The starting design is a nanobody set against a Fur family ferric uptake transcriptional regulator from Phycicoccus, which it contacts mainly through CDR3. All structures and effects described here are computed predictions, assessed at the binding interface, and none has been measured.

Target sequence: MNPAVGYLTHLADQEGVTPIHNHEPSFWLRARLVDLHSRWNTGRMLTCRHVLTQPGGVFITALWLPEVMVCTSCAVDALRLPAAADLTCDRCSAPDPKTRAVAVDEQGVIVTFGLCPDCYRREMPA

Starting nanobody sequence: QVQLQESGGGLVQAGGSLRLSCAASGRIDDSYTMGWFRQAPGKEREFVATIFLSSGKTYYTDSVKGRFTISRDNAKNTVYLQMNSLKPDDTAVYYCAARRGRGFFIRSPDYYDYWGQGTQVTVSS

Modelled complex:
């Protein structure tokens, strides 16, 4: 079991983040993940030093800041949004006070983003 | 802007109970996450409990699960921490914290934008 799956359980139990199973991701999510892999393959990423010094660690990126990848310890500072942006859905760009934090495991990297209720329903398996 | 004021701290014997209150002034709505942290002398501020006002979902650090309950009173713009079965290790200054946001970093003090001044809880053995 890769450590990211264990960390998703931690996020669900301890941080109020809802895991999304991406076995068959939506067209929207797949496009976002393809873009992330392109960034990863070209090496143009901003990382904390722990990404380089802790190769077996859990790393996190966000769809609102896809050029940044950090370890779990650095995530709050590196991925923090201003409050208004924090309540903006990353799928439809609409502000919604019920926007929830979600996350997926993409090949050992945690990818987090926010979804309003309507977009959350669109991203959940049928 | 949001201002937070804690109350309800005090001295209590081990095994006893206290209820802390956090009154918010200013505009608090369901988009806020509110929580409690504590700081013992010489230690860093540590997460205790958080409530998402949008859903009512609650989260606790392991050492207080089953003993502490965070709750809210929508009519009074107030969040509570009911502390039962108190132990000497629970002795600390308890701080109320708030942030308008969706979560993800709720256990980190750096996540929260608004803080109260703290209320002392002392648990005697």

Numbering runs sequentially along each chain, without an antibody scheme. The binder's CDR3 spans the target's helix end at Gln14 and Glu15, a nonpolar patch at Ala75 and Val76, and a charged region around Arg80, Asp86 and Asp90. CDR1 touches target Pro97, and CDR2 lies against target Asp13, Gln14 and Gly16.

The first trial, Phe104Gly in CDR3, is predicted to strengthen binding greatly. The phenylalanine rests on target Leu11, Val17, Ile60 and Thr112, with a backbone hydrogen bond to Glu15, whereas glycine only grazes the surface. Other binder residues gain: Ser31 meets target Leu87, Arg100 meets target Ala83, and Arg102 hydrogen-bonds to the target's Ala85 backbone. Glycine's small size and backbone freedom may let the loop settle better. The substitution is kept.

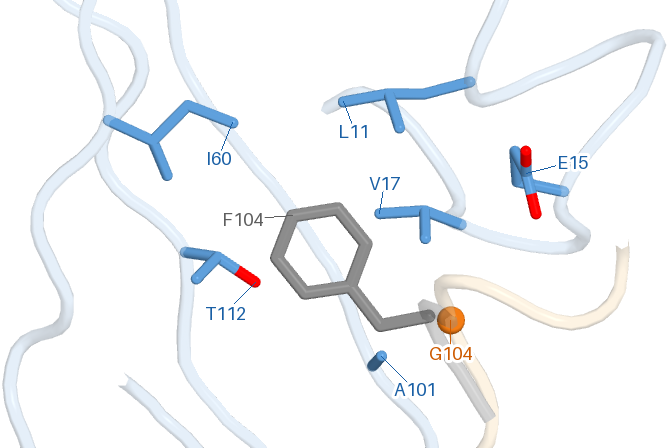
Phe104Gly near target Leu11, Glu15, Val17 and Ile60, with the old side chain gray, the new one orange and target residues blue. Throughout, dashed lines are the polar contacts of just the one model drawn; the discussion ignores those that don't recur across predictions.

With Tyr112Gln in CDR3, predicted affinity is lower than for the best design so far. The tyrosine only brushes target Arg80, and glutamine has no stable contact. Binder Tyr111 gains packing, but Ser108 and Asp110 leave target Val76, and Arg99 loses its hydrogen bond to the target's Leu81 backbone. The ring may support the shape of the loop, and Tyr112 stays.

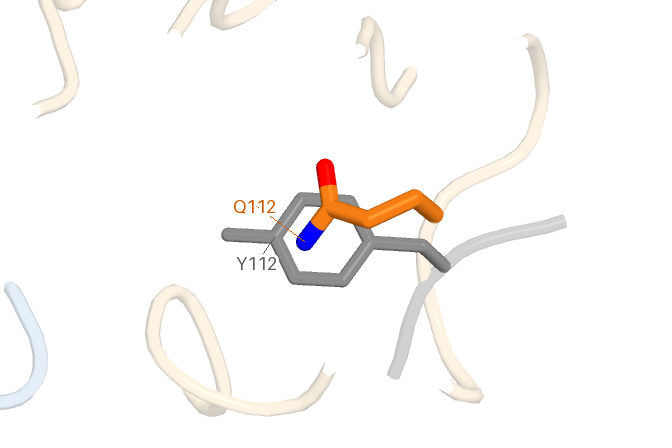
Tyr112Gln, with no target residue close enough to be drawn.

Arg99Glu, also in CDR3, gives a predicted loss. The arginine sits near the like charge of target Arg80, but it forms a salt bridge with target Asp86 and a hydrogen bond to the Leu81 backbone. Glutamate can replace neither and finds no lasting partner, even in Arg80. The charge reversal is dropped.

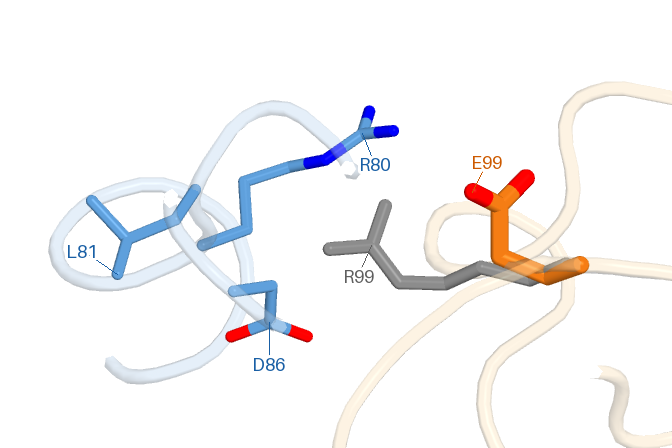
Arg99Glu with target Arg80, Leu81 and Asp86.

Arg102Phe in CDR3 makes a far poorer predicted binder, with no reliable placement on the target. The arginine packs among target Trp64, Thr99, Ala101 and Gly114, forms salt bridges with Asp86 and Asp90, and hydrogen-bonds to the backbone of Ala85, Asp86 and Thr88. A phenyl ring offers neither charge nor hydrogen-bond donors, which probably explains the loss, although the variant's own contacts are uncertain. Arg102 is retained.

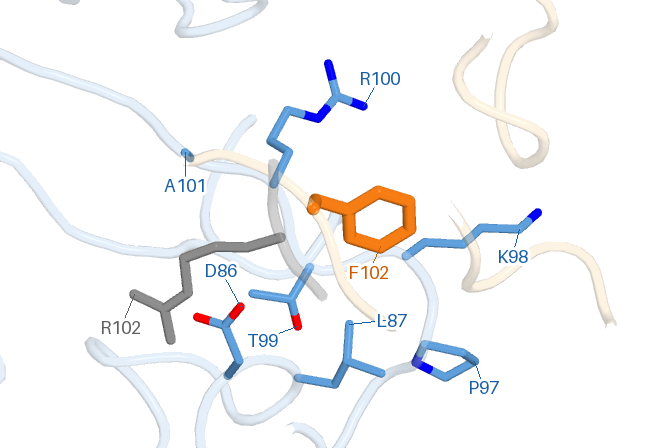
Arg102Phe laid onto the earlier design's pose, near target Asp86, Leu87, Thr99 and Ala101.

The modelled interaction gets stronger with Phe52Arg in CDR2. The phenylalanine lies against target Gly16, while the long, polar arginine reaches the backbone of target Thr99 and makes a hydrogen bond. Binder Phe105 also gains a backbone hydrogen bond with target Glu15 and packing on Ile60. An exposed loop backbone plausibly suits a donor better than a ring. Arg52 joins Gly104 in the best design so far.

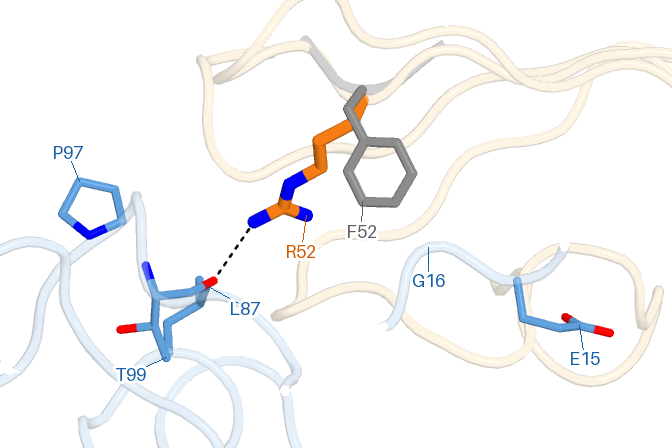
Phe52Arg with target Glu15, Gly16, Pro97 and Thr99.

Ile106Lys in CDR3 is predicted to weaken binding. Both residues pack against target Glu15 and hydrogen-bond to it through their backbone, and the added positive charge yields no salt bridge. Neighboring binder Phe105 loses its backbone bond with Glu15, so the branched isoleucine may hold this stretch in better shape. It stays.

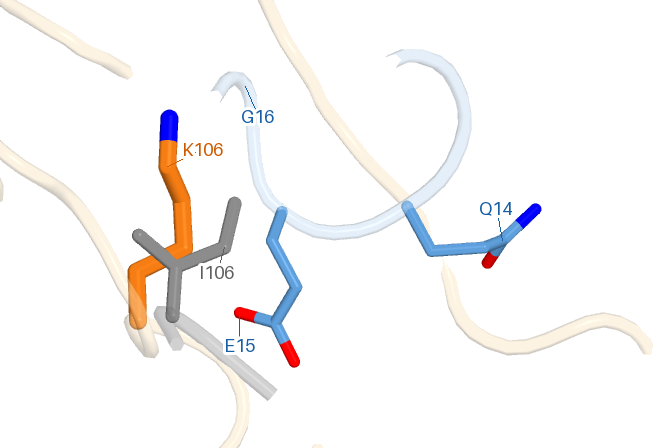
Ile106Lys beside target Gln14, Glu15 and Gly16.

Next door, Arg107Tyr brings a large predicted loss. Tyrosine keeps the contacts with target Glu15 but gives up the arginine's hydrogen bond and packing with Gln14. Although binder Ile106 now touches Gln14, Phe105 loses both its backbone bond with target Glu15 and its contact with Ile60. A flexible, positive donor seems better suited to this helix end than a rigid ring, and Arg107 remains.

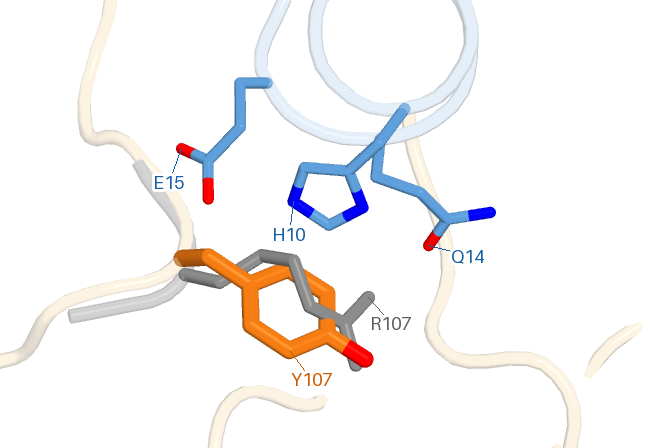
Arg107Tyr with target His10, Gln14 and Glu15.

Predicted affinity is much lower with Gly101Leu in CDR3, and the complex cannot be modelled with confidence. The glycine makes only glancing contact with target Asp86 and Leu87, but it directly precedes binder Arg102. Leucine could crowd the approach or restrict the backbone, possibilities the uncertain structure cannot separate. The substitution is discarded.

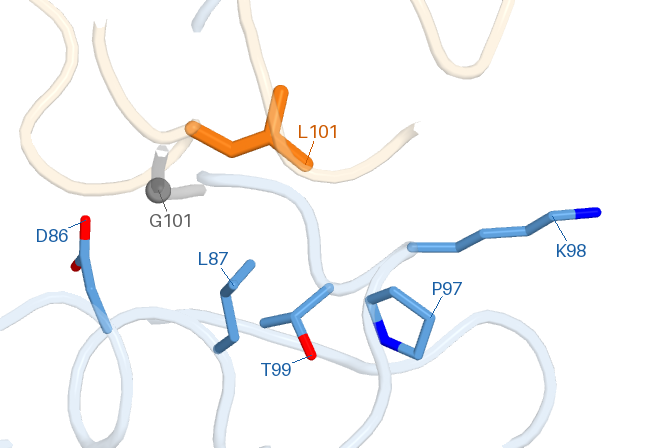
Gly101Leu laid onto the earlier design's pose, near target Asp86, Leu87 and Pro97.

Phe105His in CDR3 is predicted to weaken binding sharply. Histidine still rests on target Ala75 and Val76 and adds a hydrogen bond from its backbone to Glu15, but it loses Ile60. Binder Ile106 gains target Gln14, while binder Arg100 leaves target Ala83. The smaller, more polar ring is probably a worse match for this hydrophobic patch, so Phe105 is kept.

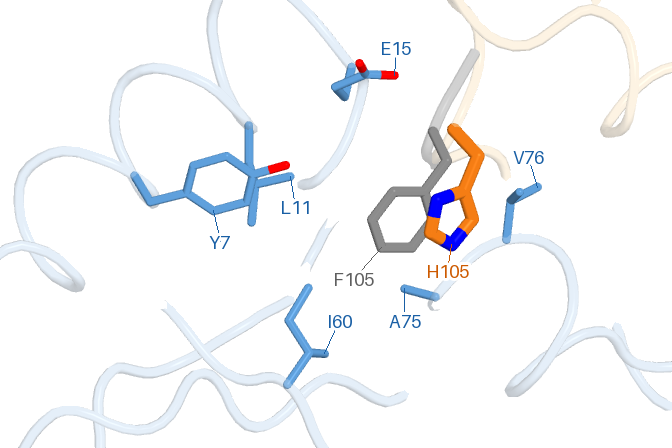
Phe105His with target Glu15, Ile60, Ala75 and Val76.

Together, Ser31Met in CDR1 and Arg99Lys in CDR3 make a much poorer predicted binder. Methionine touches the same target residues as serine, Leu87 and Pro97. Lysine stays near the positive target Arg80 but loses the Asp86 salt bridge and the Leu81 hydrogen bond, and binder Tyr111 loses its backbone bond to Arg80. The contacts point toward the lysine, though the two effects are not separated. Neither substitution is kept.

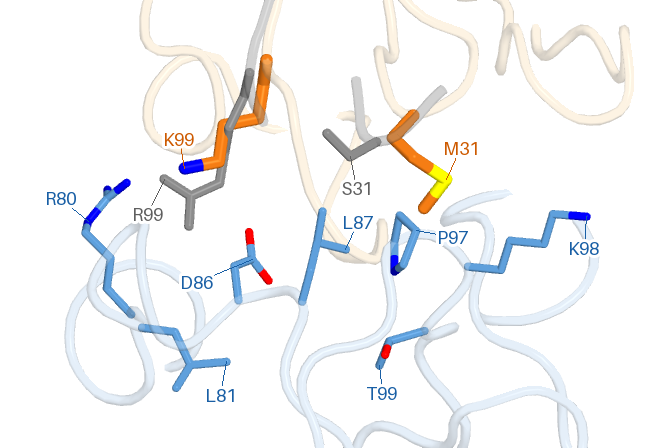
Ser31Met and Arg99Lys with target Arg80, Leu81, Asp86, Leu87 and Pro97.

Tyr59Arg in CDR2 leaves predicted affinity about the same. The tyrosine lies across target Asp13, Gln14 and Gly16. Arginine keeps Gln14 and trades the other packing for hydrogen bonds to the backbone of Ala12 and Asp13. These may offer little advantage at a site where water can make similar bonds. Tyr59 stays.

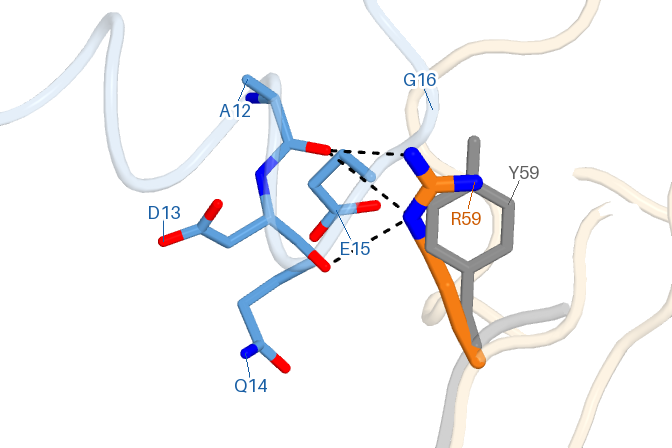
Tyr59Arg beside target Ala12, Asp13, Gln14 and Gly16.

Asp110Ser with Tyr111Arg, both in CDR3, gives a predicted gain. The aspartate sits near the like charge of target Asp77, whereas serine hydrogen-bonds to it and keeps the backbone bond to Arg80. The new arginine gives up the tyrosine's backbone bond to target Arg80 and lies near that positive charge, but it packs on Val76 and hydrogen-bonds to its backbone. Elsewhere, binder Ile106 gains target Gln14, Phe105 leaves target Ile60, and Arg99 loses its proximity to target Arg80 and its bond to Leu81. Relief of the acidic repulsion and the new Val76 contacts could both contribute, and the pair is carried forward together.

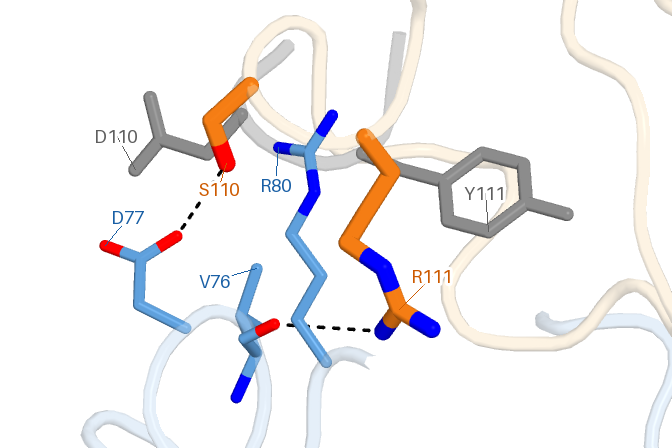
Asp110Ser and Tyr111Arg with target Val76, Asp77 and Arg80.

With Arg102Gly, the modelled interaction gets far weaker. Only backbone hydrogen bonds with target Thr99 and Ala101 are left at this position, without the salt bridges or packing. Binder Arg52 shifts from target Thr99 to Gly16, Ile106 leaves target Gln14, and Ser110 loses its bond to target Asp77. The arginine side chain appears to steady much of the interface, and it stays.

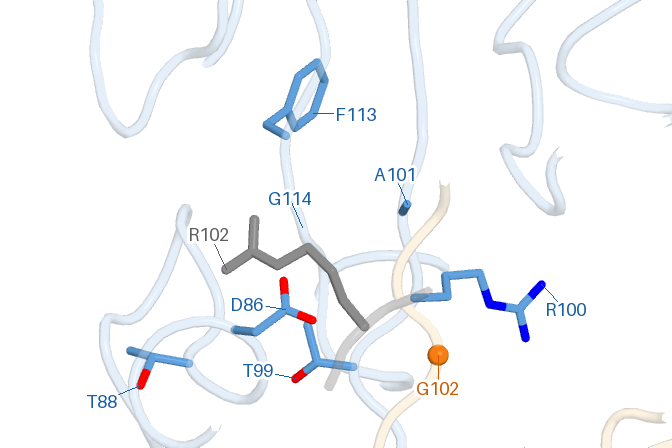
Arg102Gly with target Asp86, Thr88, Thr99 and Ala101.

Tyr59Leu makes no appreciable difference to predicted binding. Leucine merely skims target residues Asp13 to Gly16, where the tyrosine packs on Asp13 and Gly16. Binder Ile106 and Ser108 also lose contact with target Gln14 and Val76, respectively. As with arginine here, the result suggests that this position contributes little. The best design so far is unchanged.

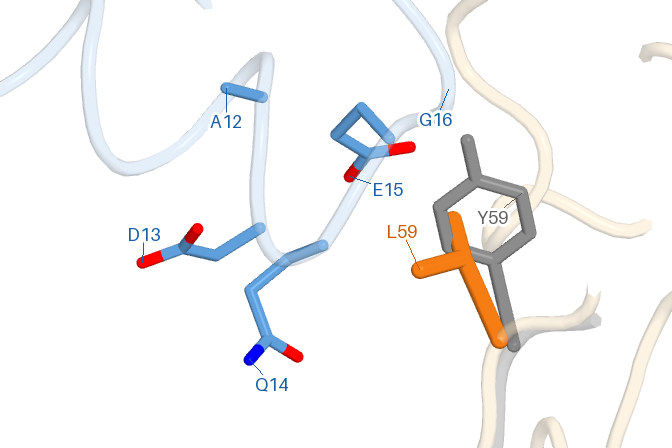
Tyr59Leu beside target Asp13, Gln14, Glu15 and Gly16.

Predicted affinity is lower when Ile106Gln and Ser108Leu are combined in CDR3. Glutamine keeps target Glu15 and exchanges packing on Gln14 for a hydrogen bond to the Gly16 backbone, while leucine touches Val76 just as serine does. Binder Phe105 moves from target Ala75 toward Leu11 and Val17, and binder Arg102 and Ser110 lose their bonds to target Ala85 and Asp77. The loop seems to be displaced, but neither substitution can be singled out. Both are dropped.

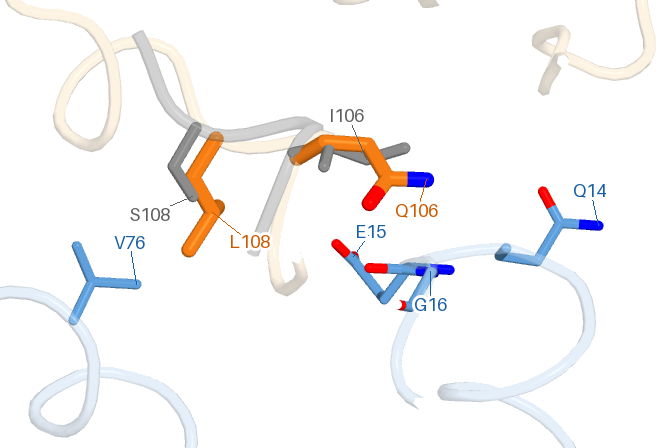
Ile106Gln and Ser108Leu with target Gln14, Glu15, Gly16 and Val76.

Arg102Lys produces a large predicted loss. Lysine keeps much of the packing, the salt bridge to target Asp90 and the bond to the Thr88 backbone. It loses the Asp86 salt bridge and the side-chain bonds to the Ala85 and Asp86 backbone, and binder Ser110 again parts from target Asp77. Taken with phenylalanine and glycine, this suggests that the site needs arginine's broad guanidinium group, which can engage several acceptors at once. Arg102 remains.

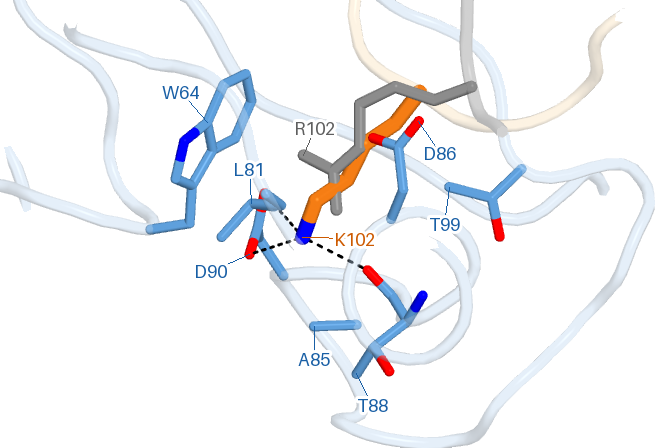
Arg102Lys with target Trp64, Ala85, Asp86, Thr88 and Asp90.

Gly104Asn is predicted to weaken binding greatly. Asparagine packs on target Ala101, which glycine only grazes, but binder Arg102 loses its bonds to the target's Ala85 and Ala101 backbone, and Ser110 loses target Asp77. Even a modest side chain here seems to disturb the seating of the loop, so Gly104 stays.

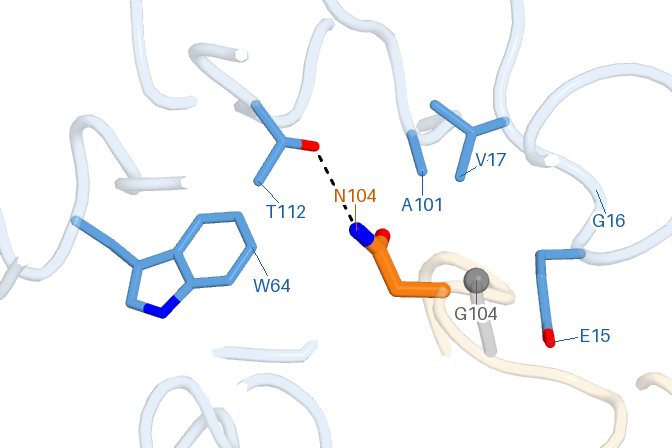
Gly104Asn with target Glu15, Val17, Trp64 and Ala101.

Gly104Tyr is a far poorer predicted binder, and no dependable bound arrangement emerges. Its contacts therefore cannot be compared with glycine's light touch on target Glu15, Gly16, Val17 and Ala101. The outcome agrees with phenylalanine and asparagine in suggesting that the loop fits best without a side chain here. The substitution is discarded.

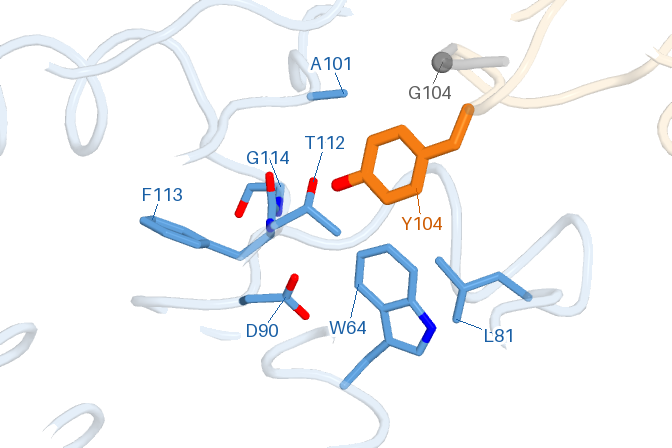
Gly104Tyr laid onto the earlier design's pose, near target Trp64, Ala101, Thr112 and Gly114.

The best design overall carries Phe52Arg, Phe104Gly, Asp110Ser and Tyr111Arg. Its predicted binding is far stronger than that of the starting design, and its interface is modelled with confidence.

Final nanobody sequence: QVQLQESGGGLVQAGGSLRLSCAASGRIDDSYTMGWFRQAPGKEREFVATIRLSSGKTYYTDSVKGRFTISRDNAKNTVYLQMNSLKPDDTAVYYCAARRGRGGFIRSPSRYDYWGQGTQVTVSS

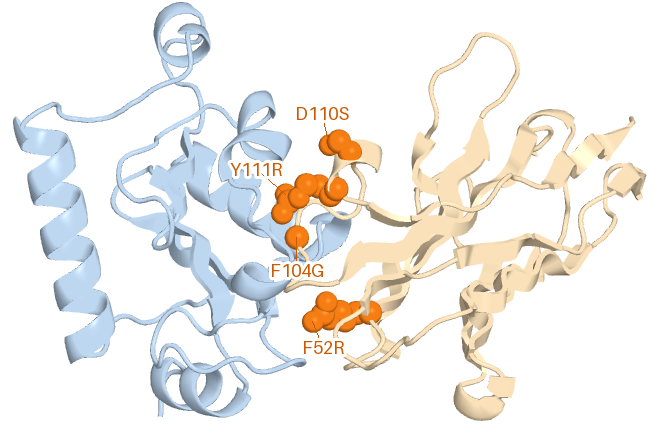
The whole final complex, with the target pale blue, the binder pale orange and the side chains that differ from the start as orange spheres.

Against this target, the predictions favor a CDR3 anchored by Arg102, which pairs with target Asp86 and Asp90 and bonds to the nearby backbone, with glycines at binder positions 101 and 104. They favor a hydrophobic ring at 105 over target Ala75 and Val76, then Ile106 and Arg107 against the target's Gln14 and Glu15. Ser110 and Arg111 are favored as a pair beside target Val76 and Asp77, as is an arginine at CDR2 position 52 that reaches the target's Thr99 backbone. Arg99 and Tyr112 of the binder are best retained, while position 59 accepts tyrosine, arginine or leucine about equally. The predictions argue against replacing Arg102, even with lysine, against adding bulk at the two glycines, and against a polar ring at 105, an aromatic one at 107 or an acid at 99.